The target is a winged helix-turn-helix domain-containing protein from a Candidatus Bathyarchaeota archaeon, and the sequence used here may be just one domain of it.

Target sequence: MSENVFWMDDSILDPFQVKKKKRIDSIKNMLAKLKEVELKAFIAKISVDCGINGATARAYLEDLETAGYIQIKNGIITWKETDLTSQNQNS

The site combines helical surface with a short stretch of strand, and the design facing it is a 90-residue minibinder.

Starting binder: NFLLEKGLPRYWPFAQVRLKDEEKQEKIISELEKILPERYFVASVNDDDILVILARVAGKSKEDAKNRLRNHLKKIVPEIKDIKIEASAN

Predicted complex (target, then binder):
Amino acid sequence: MSENVFWMDDSILDPFQVKKKKRIDSIKNMLAKLKEVELKAFIAKISVDCGINGATARAYLEDLETAGYIQIKNGIITWKETDLTSQNQNS
Amino acid sequence: NFLLEKGLPRYWPFAQVRLKDEEKQEKIISELEKILPERYFVASVNDDDILVILARVAGKSKEDAKNRLRNHLKKIVPEIKDIKIEASAN
């Protein structure tokens, strides 16, 4: 029972999926910090950060919106705060 | 604080600064942290040694907000030679 065994299991994961997850996590962290930002400006930022084109950057943002982390409306990205109302079925 | 002048529209200028000097990159970030609230900017260095800054900046126009950010960055590190700035409305 060594860390090498667990590390080997994790290292089998698709490197592309690991890289994509790191990018998405970074994007989420920036949006959570900003709370509100203009869509075009943010797409430009992450495109240069990640070395990706605007369509790929937009696809990441659309995935985040579908997952419920953000709302994109009228060219503005708004971060959706996680709060107790999203967990009210537990009470 | 000229970057957050009250009574003016706010824009999101996006700056790309080619600057390999890590100490000067960190100085820019530190100086921006002194005058901008946490939620008003994010900055990072990409793989090509480009410091990429997105900041919320007051301006009389999109171009004014771009100029305010450009001038502020050059005041922090006067030797910046290659800076590109774009801006968008609110």

On the target, the helices supply M30, K33, L34, K40, A41, F42, A44, K45, V48 and D49, while the strand adds E36, V37 and E38. The binder meets this mix of greasy and charged side chains mainly with three strands. All structures and binding changes here are computed predictions, with nothing measured in the lab. Each round applies one or more mutations to the parent, the best design so far.

Round 1 makes P13I, and predicted binding to the target is far poorer. Binder P13 sits in the first strand and has no steady contact with the target, but its neighbors W12 and F14 both do. The variant cannot be placed on the target with confidence. Replacing proline may alter the backbone between those aromatic residues, though the contacts offer no direct explanation.

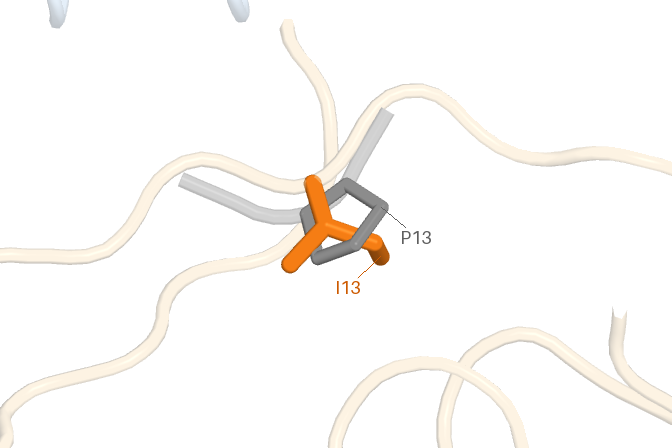
P13I laid onto the parent's pose, with the old side chain gray and the new one orange; target residues, blue in close-ups, are too distant to be drawn here. The close-ups each come from a single predicted structure, whose polar contacts are dashed; the discussion ignores those that don't recur across predictions.

Round 2 combines S44D, N46F and N67K, and predicted affinity is far lower than the parent's. In the binder's second strand, S44 hydrogen-bonds to target K45 and D49, while N46 bonds to the backbone of target V48. Aspartate would put a negative charge near target D49, and phenylalanine cannot make asparagine's hydrogen bond. Either could explain why no reliable complex emerges, and N67K, away from the interface in the second helix, cannot be ruled out.

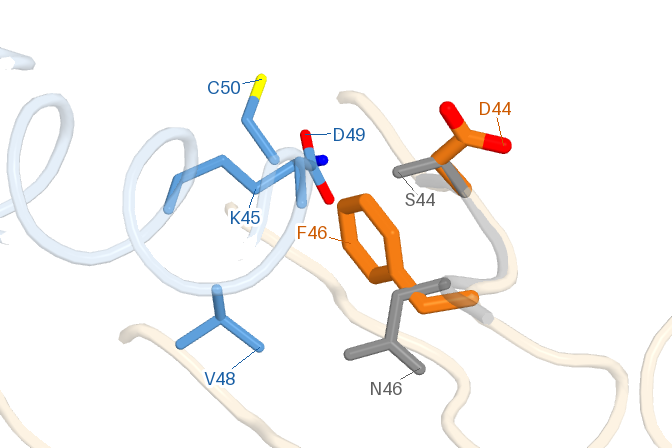
N46F and S44D laid onto the parent's pose, with target K45, V48, D49 and C50.

Round 3 checks A43P in silico, and it looks like a downgrade. Alanine and proline alike only graze target K45 from this second-strand position, so the changes show up elsewhere. Binder F41 loses its backbone hydrogen bond to target K33, and binder V42 stops resting against that lysine. New contacts, including a salt bridge from binder R56 to target E36, apparently fail to compensate.

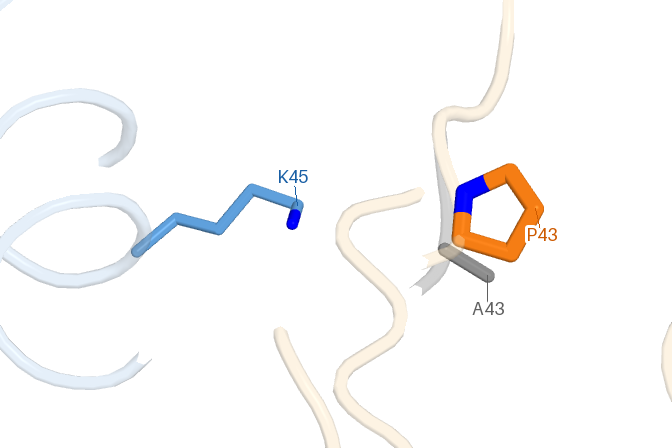
A43P beside target K45.

Under E38L, in round 4, modelled binding is severely impaired. The binder's E38 lies in a loop against target K33, and with leucine there the binder finds no convincing placement. A greasy side chain may be a poor fit for a loop beside a charged lysine.

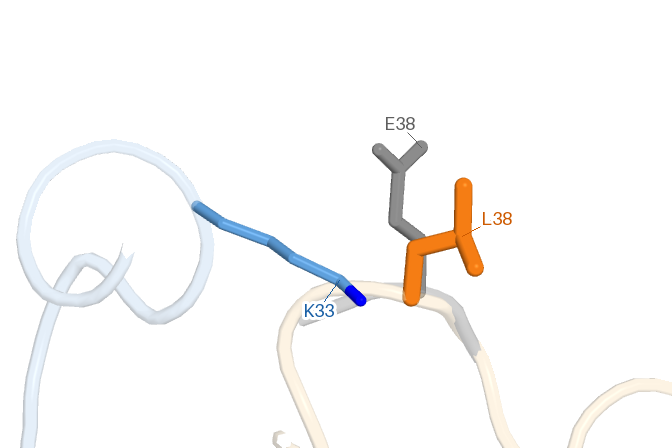
Binder E38L laid onto the parent's pose, with target K33.

Round 5's F41R variant is predicted to be a much worse binder than the parent. Binder F41 holds target K33 through a backbone hydrogen bond, which arginine could in principle also make, yet the bound arrangement becomes uncertain. Perhaps the ring helps position the second strand, or a positive charge is unwelcome so near the lysine.

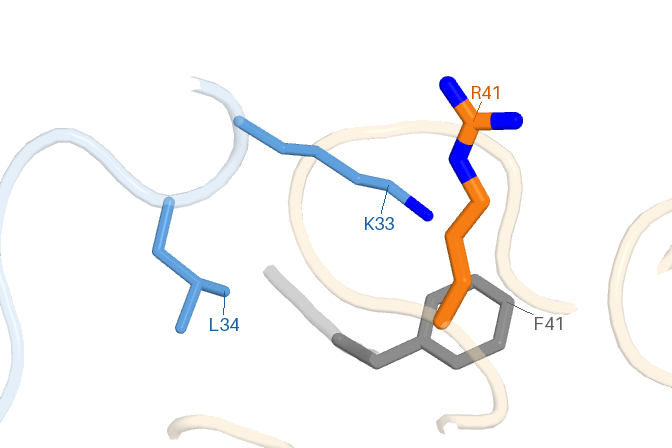
F41R laid onto the parent's pose, with target K33 and L34.

After A43P, V52T and E79D in round 6, the binder is expected to bind tighter. In its third strand, V52 lay against target K45 and V48. Threonine is similar in size but carries a hydroxyl, and it hydrogen-bonds to target K45 and D49. Binder V42 also gains a backbone bond to target K45, while loop position 79 stays clear of the target.

As in round 3, contacts with target K33 are lost and the salt bridge to target E36 appears. Since A43P alone was unfavorable, V52T is a plausible source of the gain, but it is not tested by itself. All three mutations enter the new parent.

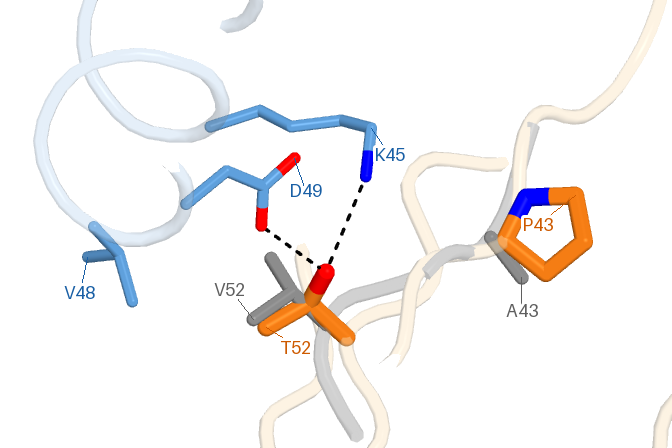
V52T and A43P with target K45, V48 and D49.

Round 7 makes P13I on this parent, and predicted binding is better. Isoleucine has no steady target contact either. Elsewhere, binder N46 gains a hydrogen bond to target D49, and target E38 trades a hydrogen bond with binder S88 for a salt bridge with binder K62. The effect seems indirect and, given round 1, dependent on the rest of the sequence. P13I is kept.

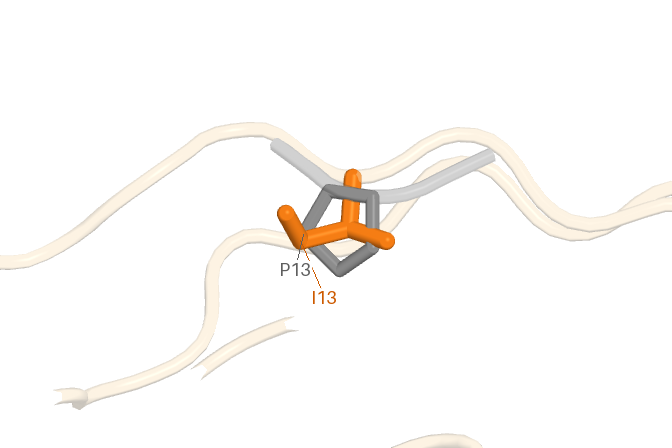
P13I, with no target residue near enough to draw.

Round 8 brings F14L, V42P and K62Y, and computed affinity is far lower. In the parent, F14 covers target A44, K45 and V48, V42 nestles against target M30, L34 and K45, and K62 pairs with target E38. Leucine shrinks the first surface, proline constrains the strand and removes a backbone NH, and tyrosine gives up the charge. With no trustworthy complex to inspect, the blame cannot be divided.

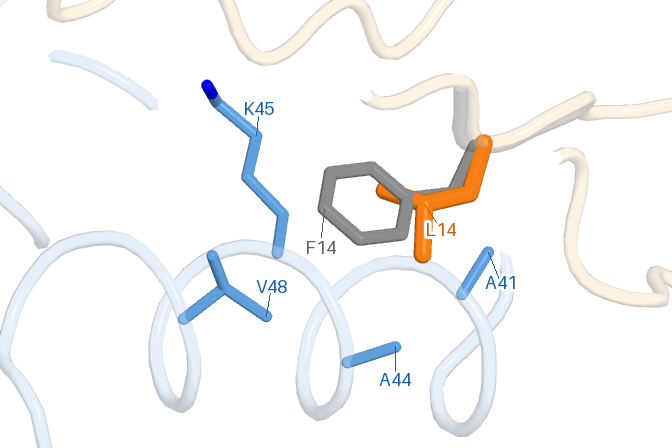
F14L laid onto the parent's pose, with target A41, A44, K45 and V48.

Round 9 checks R10K, E38S and E86P in silico, and the set looks like an upgrade. Binder position 10, in the first strand, has no steady contact before or after. In the loops, S38 only brushes target K33 and L34, and P86 gives up a faint touch on target A44. Binder T52 now packs against target V48, but that small change hardly explains the result or singles out a mutation. All three are carried forward.

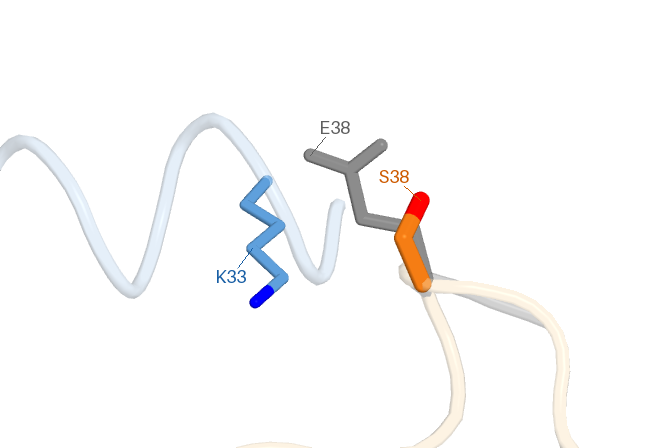
Binder E38S beside target K33.

Under round 10's W12L, F14Y and R39S, predicted binding is badly impaired. Binder W12 spreads over target L34, V37 and E38, and loop residue R39 also leans on target L34. Smaller side chains would cover less of this patch, while tyrosine at binder position 14 adds a hydroxyl to a largely nonpolar contact. Any of these might be why the variant has no well-defined position on the target.

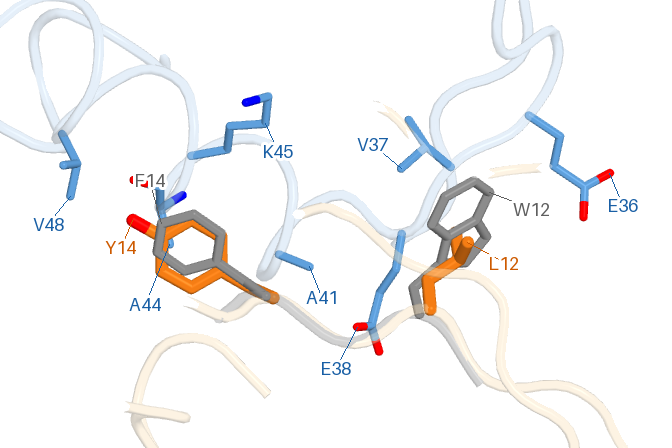
F14Y and W12L laid onto the parent's pose, with target E36, V37, E38, A41, A44, K45 and V48.

Round 11's P43A variant looks, in the model, like a better binder than the parent. The restored alanine still only skims target K45. However, binder V42 regains its packing against target K33, and binder N46 again bonds to the backbone of target V48 and rests on target D49. In exchange, V42 loses its backbone bond to target K45 and N46 its hydrogen bond to target D49. Together with round 3, this suggests that alanine suits the strand better than proline, and the reversion stays.

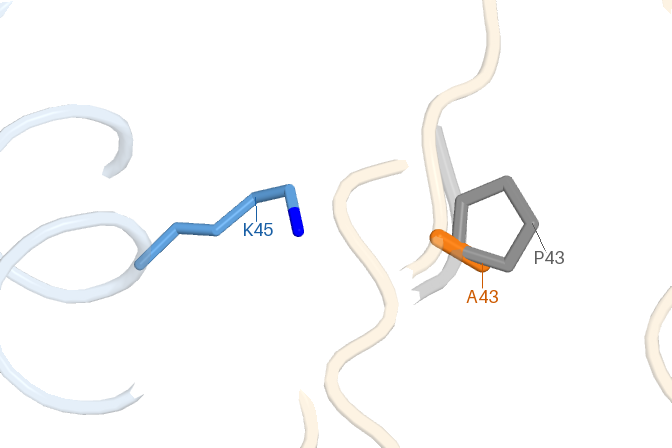
P43A beside target K45.

After R39I, Y40I and N46I in round 12, the binder is expected to bind much more loosely. Its loop residues R39 and Y40 both reach target L34, the tyrosine only slightly. Isoleucine at binder position 46 has no polar side-chain group to offer the backbone of target V48. No dependable complex is found, as in round 2, although N46 changes alongside other residues both times.

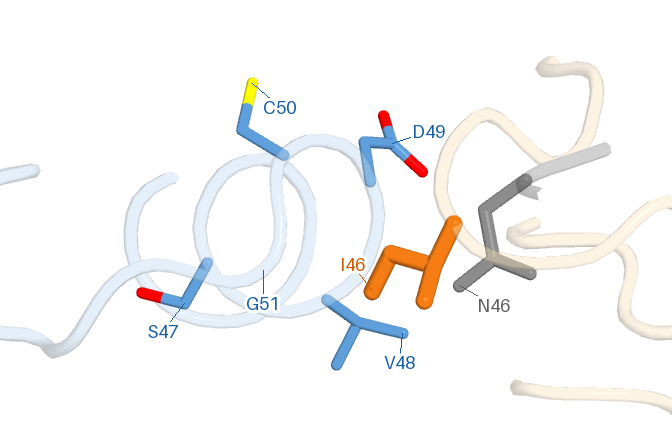
N46I laid onto the parent's pose, with target S47, V48, D49, C50 and G51.

Round 13 makes Q16P, and predicted binding is comparable. Binder Q16, in the first strand, touches target V48, and proline lets that contact go. Binder T52 picks up a backbone bond to target K45, while binder L54 loses touch with target V37. Either the glutamine contributes little or the changes offset each other. The parent stays as it is.

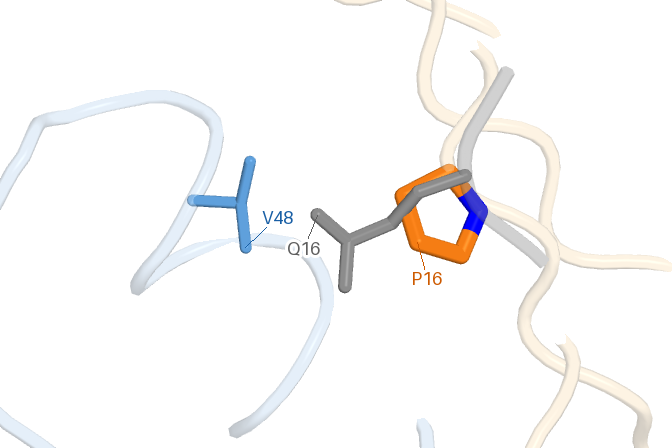
Q16P near target V48.

Round 14 combines A43L, R56N and A87L, and modelled affinity is far lower. Leucine 43 makes no more of target K45 than alanine did, and the other two mutations remove glancing contacts with target E36 and K40. The more telling losses may be indirect: binder R39 leaves target L34, and binder F41 and V42 both release target K33. This recalls round 3, but A43L is not isolated here.

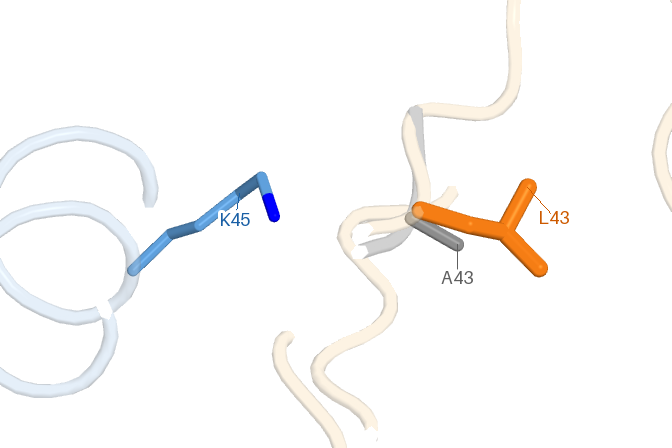
A43L beside target K45.

Round 15 checks F14K in silico, and it looks like a major downgrade. The binder's phenylalanine lies across target A44, K45 and V48. Lysine replaces that broad, nonpolar ring with a flexible chain and brings a positive charge near target K45. This mutation alone leaves the binder without a credible docking position, which suggests that the ring is an anchor.

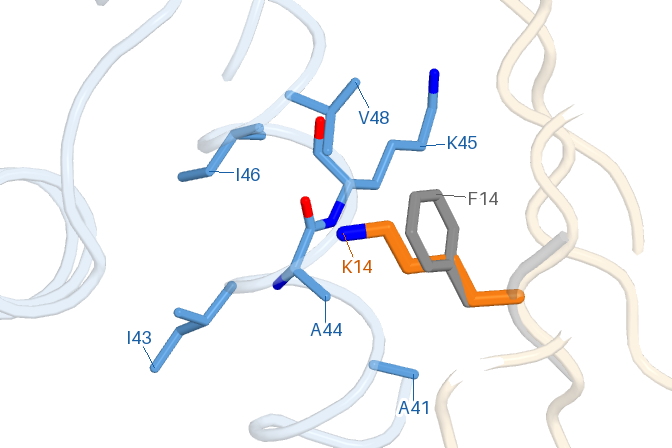
F14K laid onto the parent's pose, with target A41, I43, A44, K45, I46 and V48.

Under S88N, in round 16, predicted binding is preserved. Serine and asparagine are both small and polar, and each just grazes target K40 from a binder loop. The swap seems to matter little at the rim of the interface, and it is not kept.

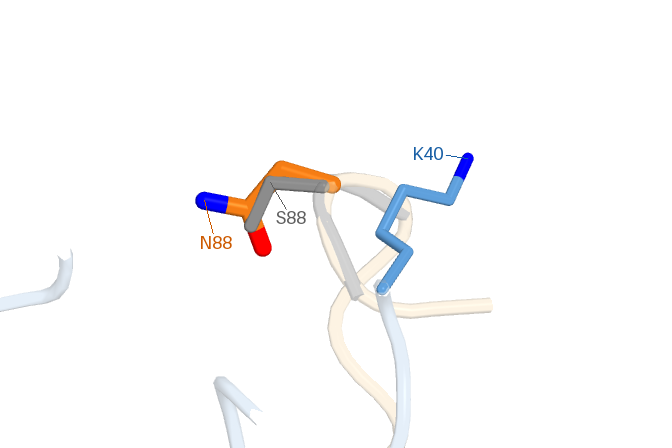
S88N beside target K40.

Round 17's variant, with W12Y, S38Q and V42I, is predicted to be a worse binder than the parent. Binder Y12 keeps contact with target V37 and E38 and gains a hydrogen bond to target E36, but no longer reaches target L34. Binder Q38 settles against target K33, while I42 loses contact with it. The new polar bond may not repay the loss of tryptophan's wider coverage, though the three effects cannot be separated.

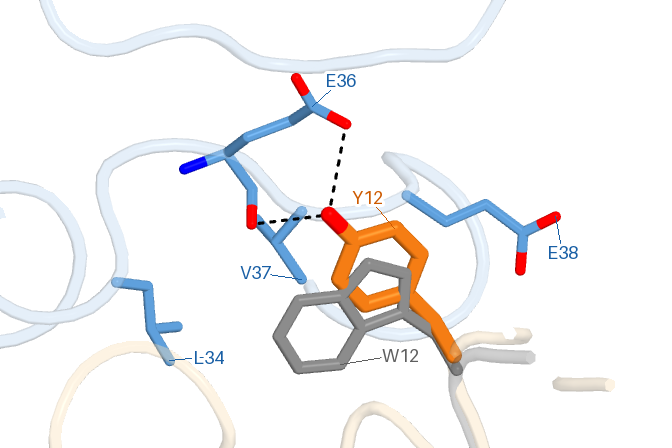
W12Y with target L34, E36, V37 and E38.

After F41L, L54F and S88Q in round 18, the binder is expected to bind far more loosely. Binder L41 keeps the backbone bond to target K33. In the third strand, F54 retains leucine's contacts with target V37, A41 and F42 and with K45, and adds target L34. Binder Q88 and W12 gain hydrogen bonds to target K40 and E36, respectively. These contacts do not explain the drop, although crowding by the larger residue at 54 or loss of the ring at 41 might.

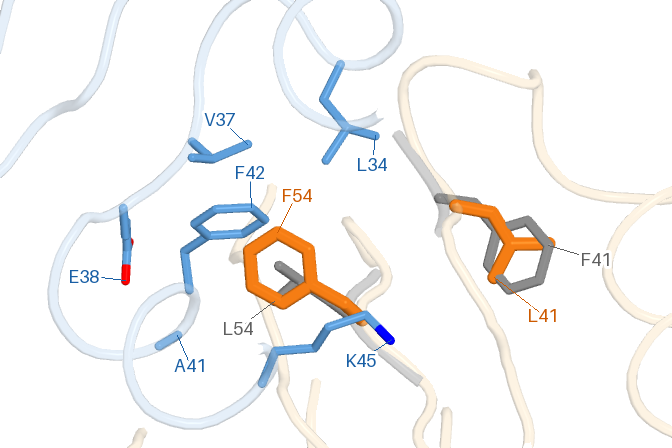
L54F and F41L with target L34, V37, E38, A41, F42 and K45.

The best design overall is the one from round 11. It differs from the start by R10K, P13I, E38S, V52T, E79D and E86P, and it is predicted to bind far better, with a confidently modelled interface.

Final binder: NFLLEKGLPKYWIFAQVRLKDEEKQEKIISELEKILPSRYFVASVNDDDILTILARVAGKSKEDAKNRLRNHLKKIVPDIKDIKIPASAN

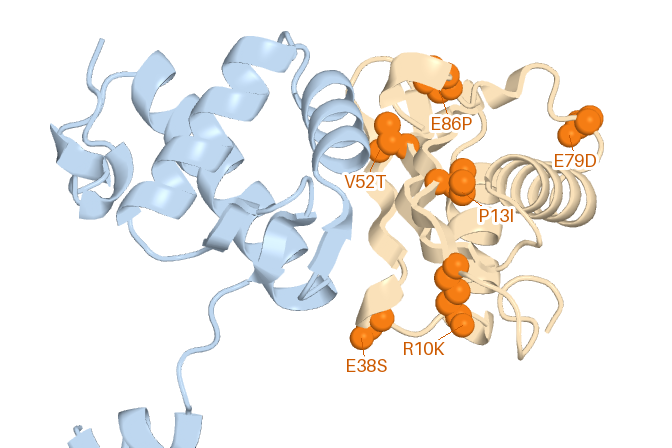
The final complex, with the target pale blue, the binder pale orange and the side chains that differ from the start shown as orange spheres.

Against this target, the predictions favor a sheet that pairs hydrophobic coverage with short polar side chains. The coverage comes from tryptophan at binder position 12 over target L34, V37 and E38, phenylalanine at 14 over target A44, K45 and V48, valine at 42 against target M30, K33 and L34, and leucine at 54 against target A41 and F42. On the polar side, binder S44 and T52 bond to target K45, T52 also reaches target D49, and N46 holds the backbone of target V48. Binder F41 adds a backbone bond to target K33, and binder K62 supplies a positive partner for target E38.

The predictions also favor alanine over proline at binder position 43, and isoleucine at 13 only in a suitable background. Positions 16 and 88 each tolerate the single swap tried. They disfavor a positive charge at 14 or 41, leucine at 38 and, less certainly because the mutations came in groups, a smaller residue at 12, a greasy one at 46 or a bulkier one at 54.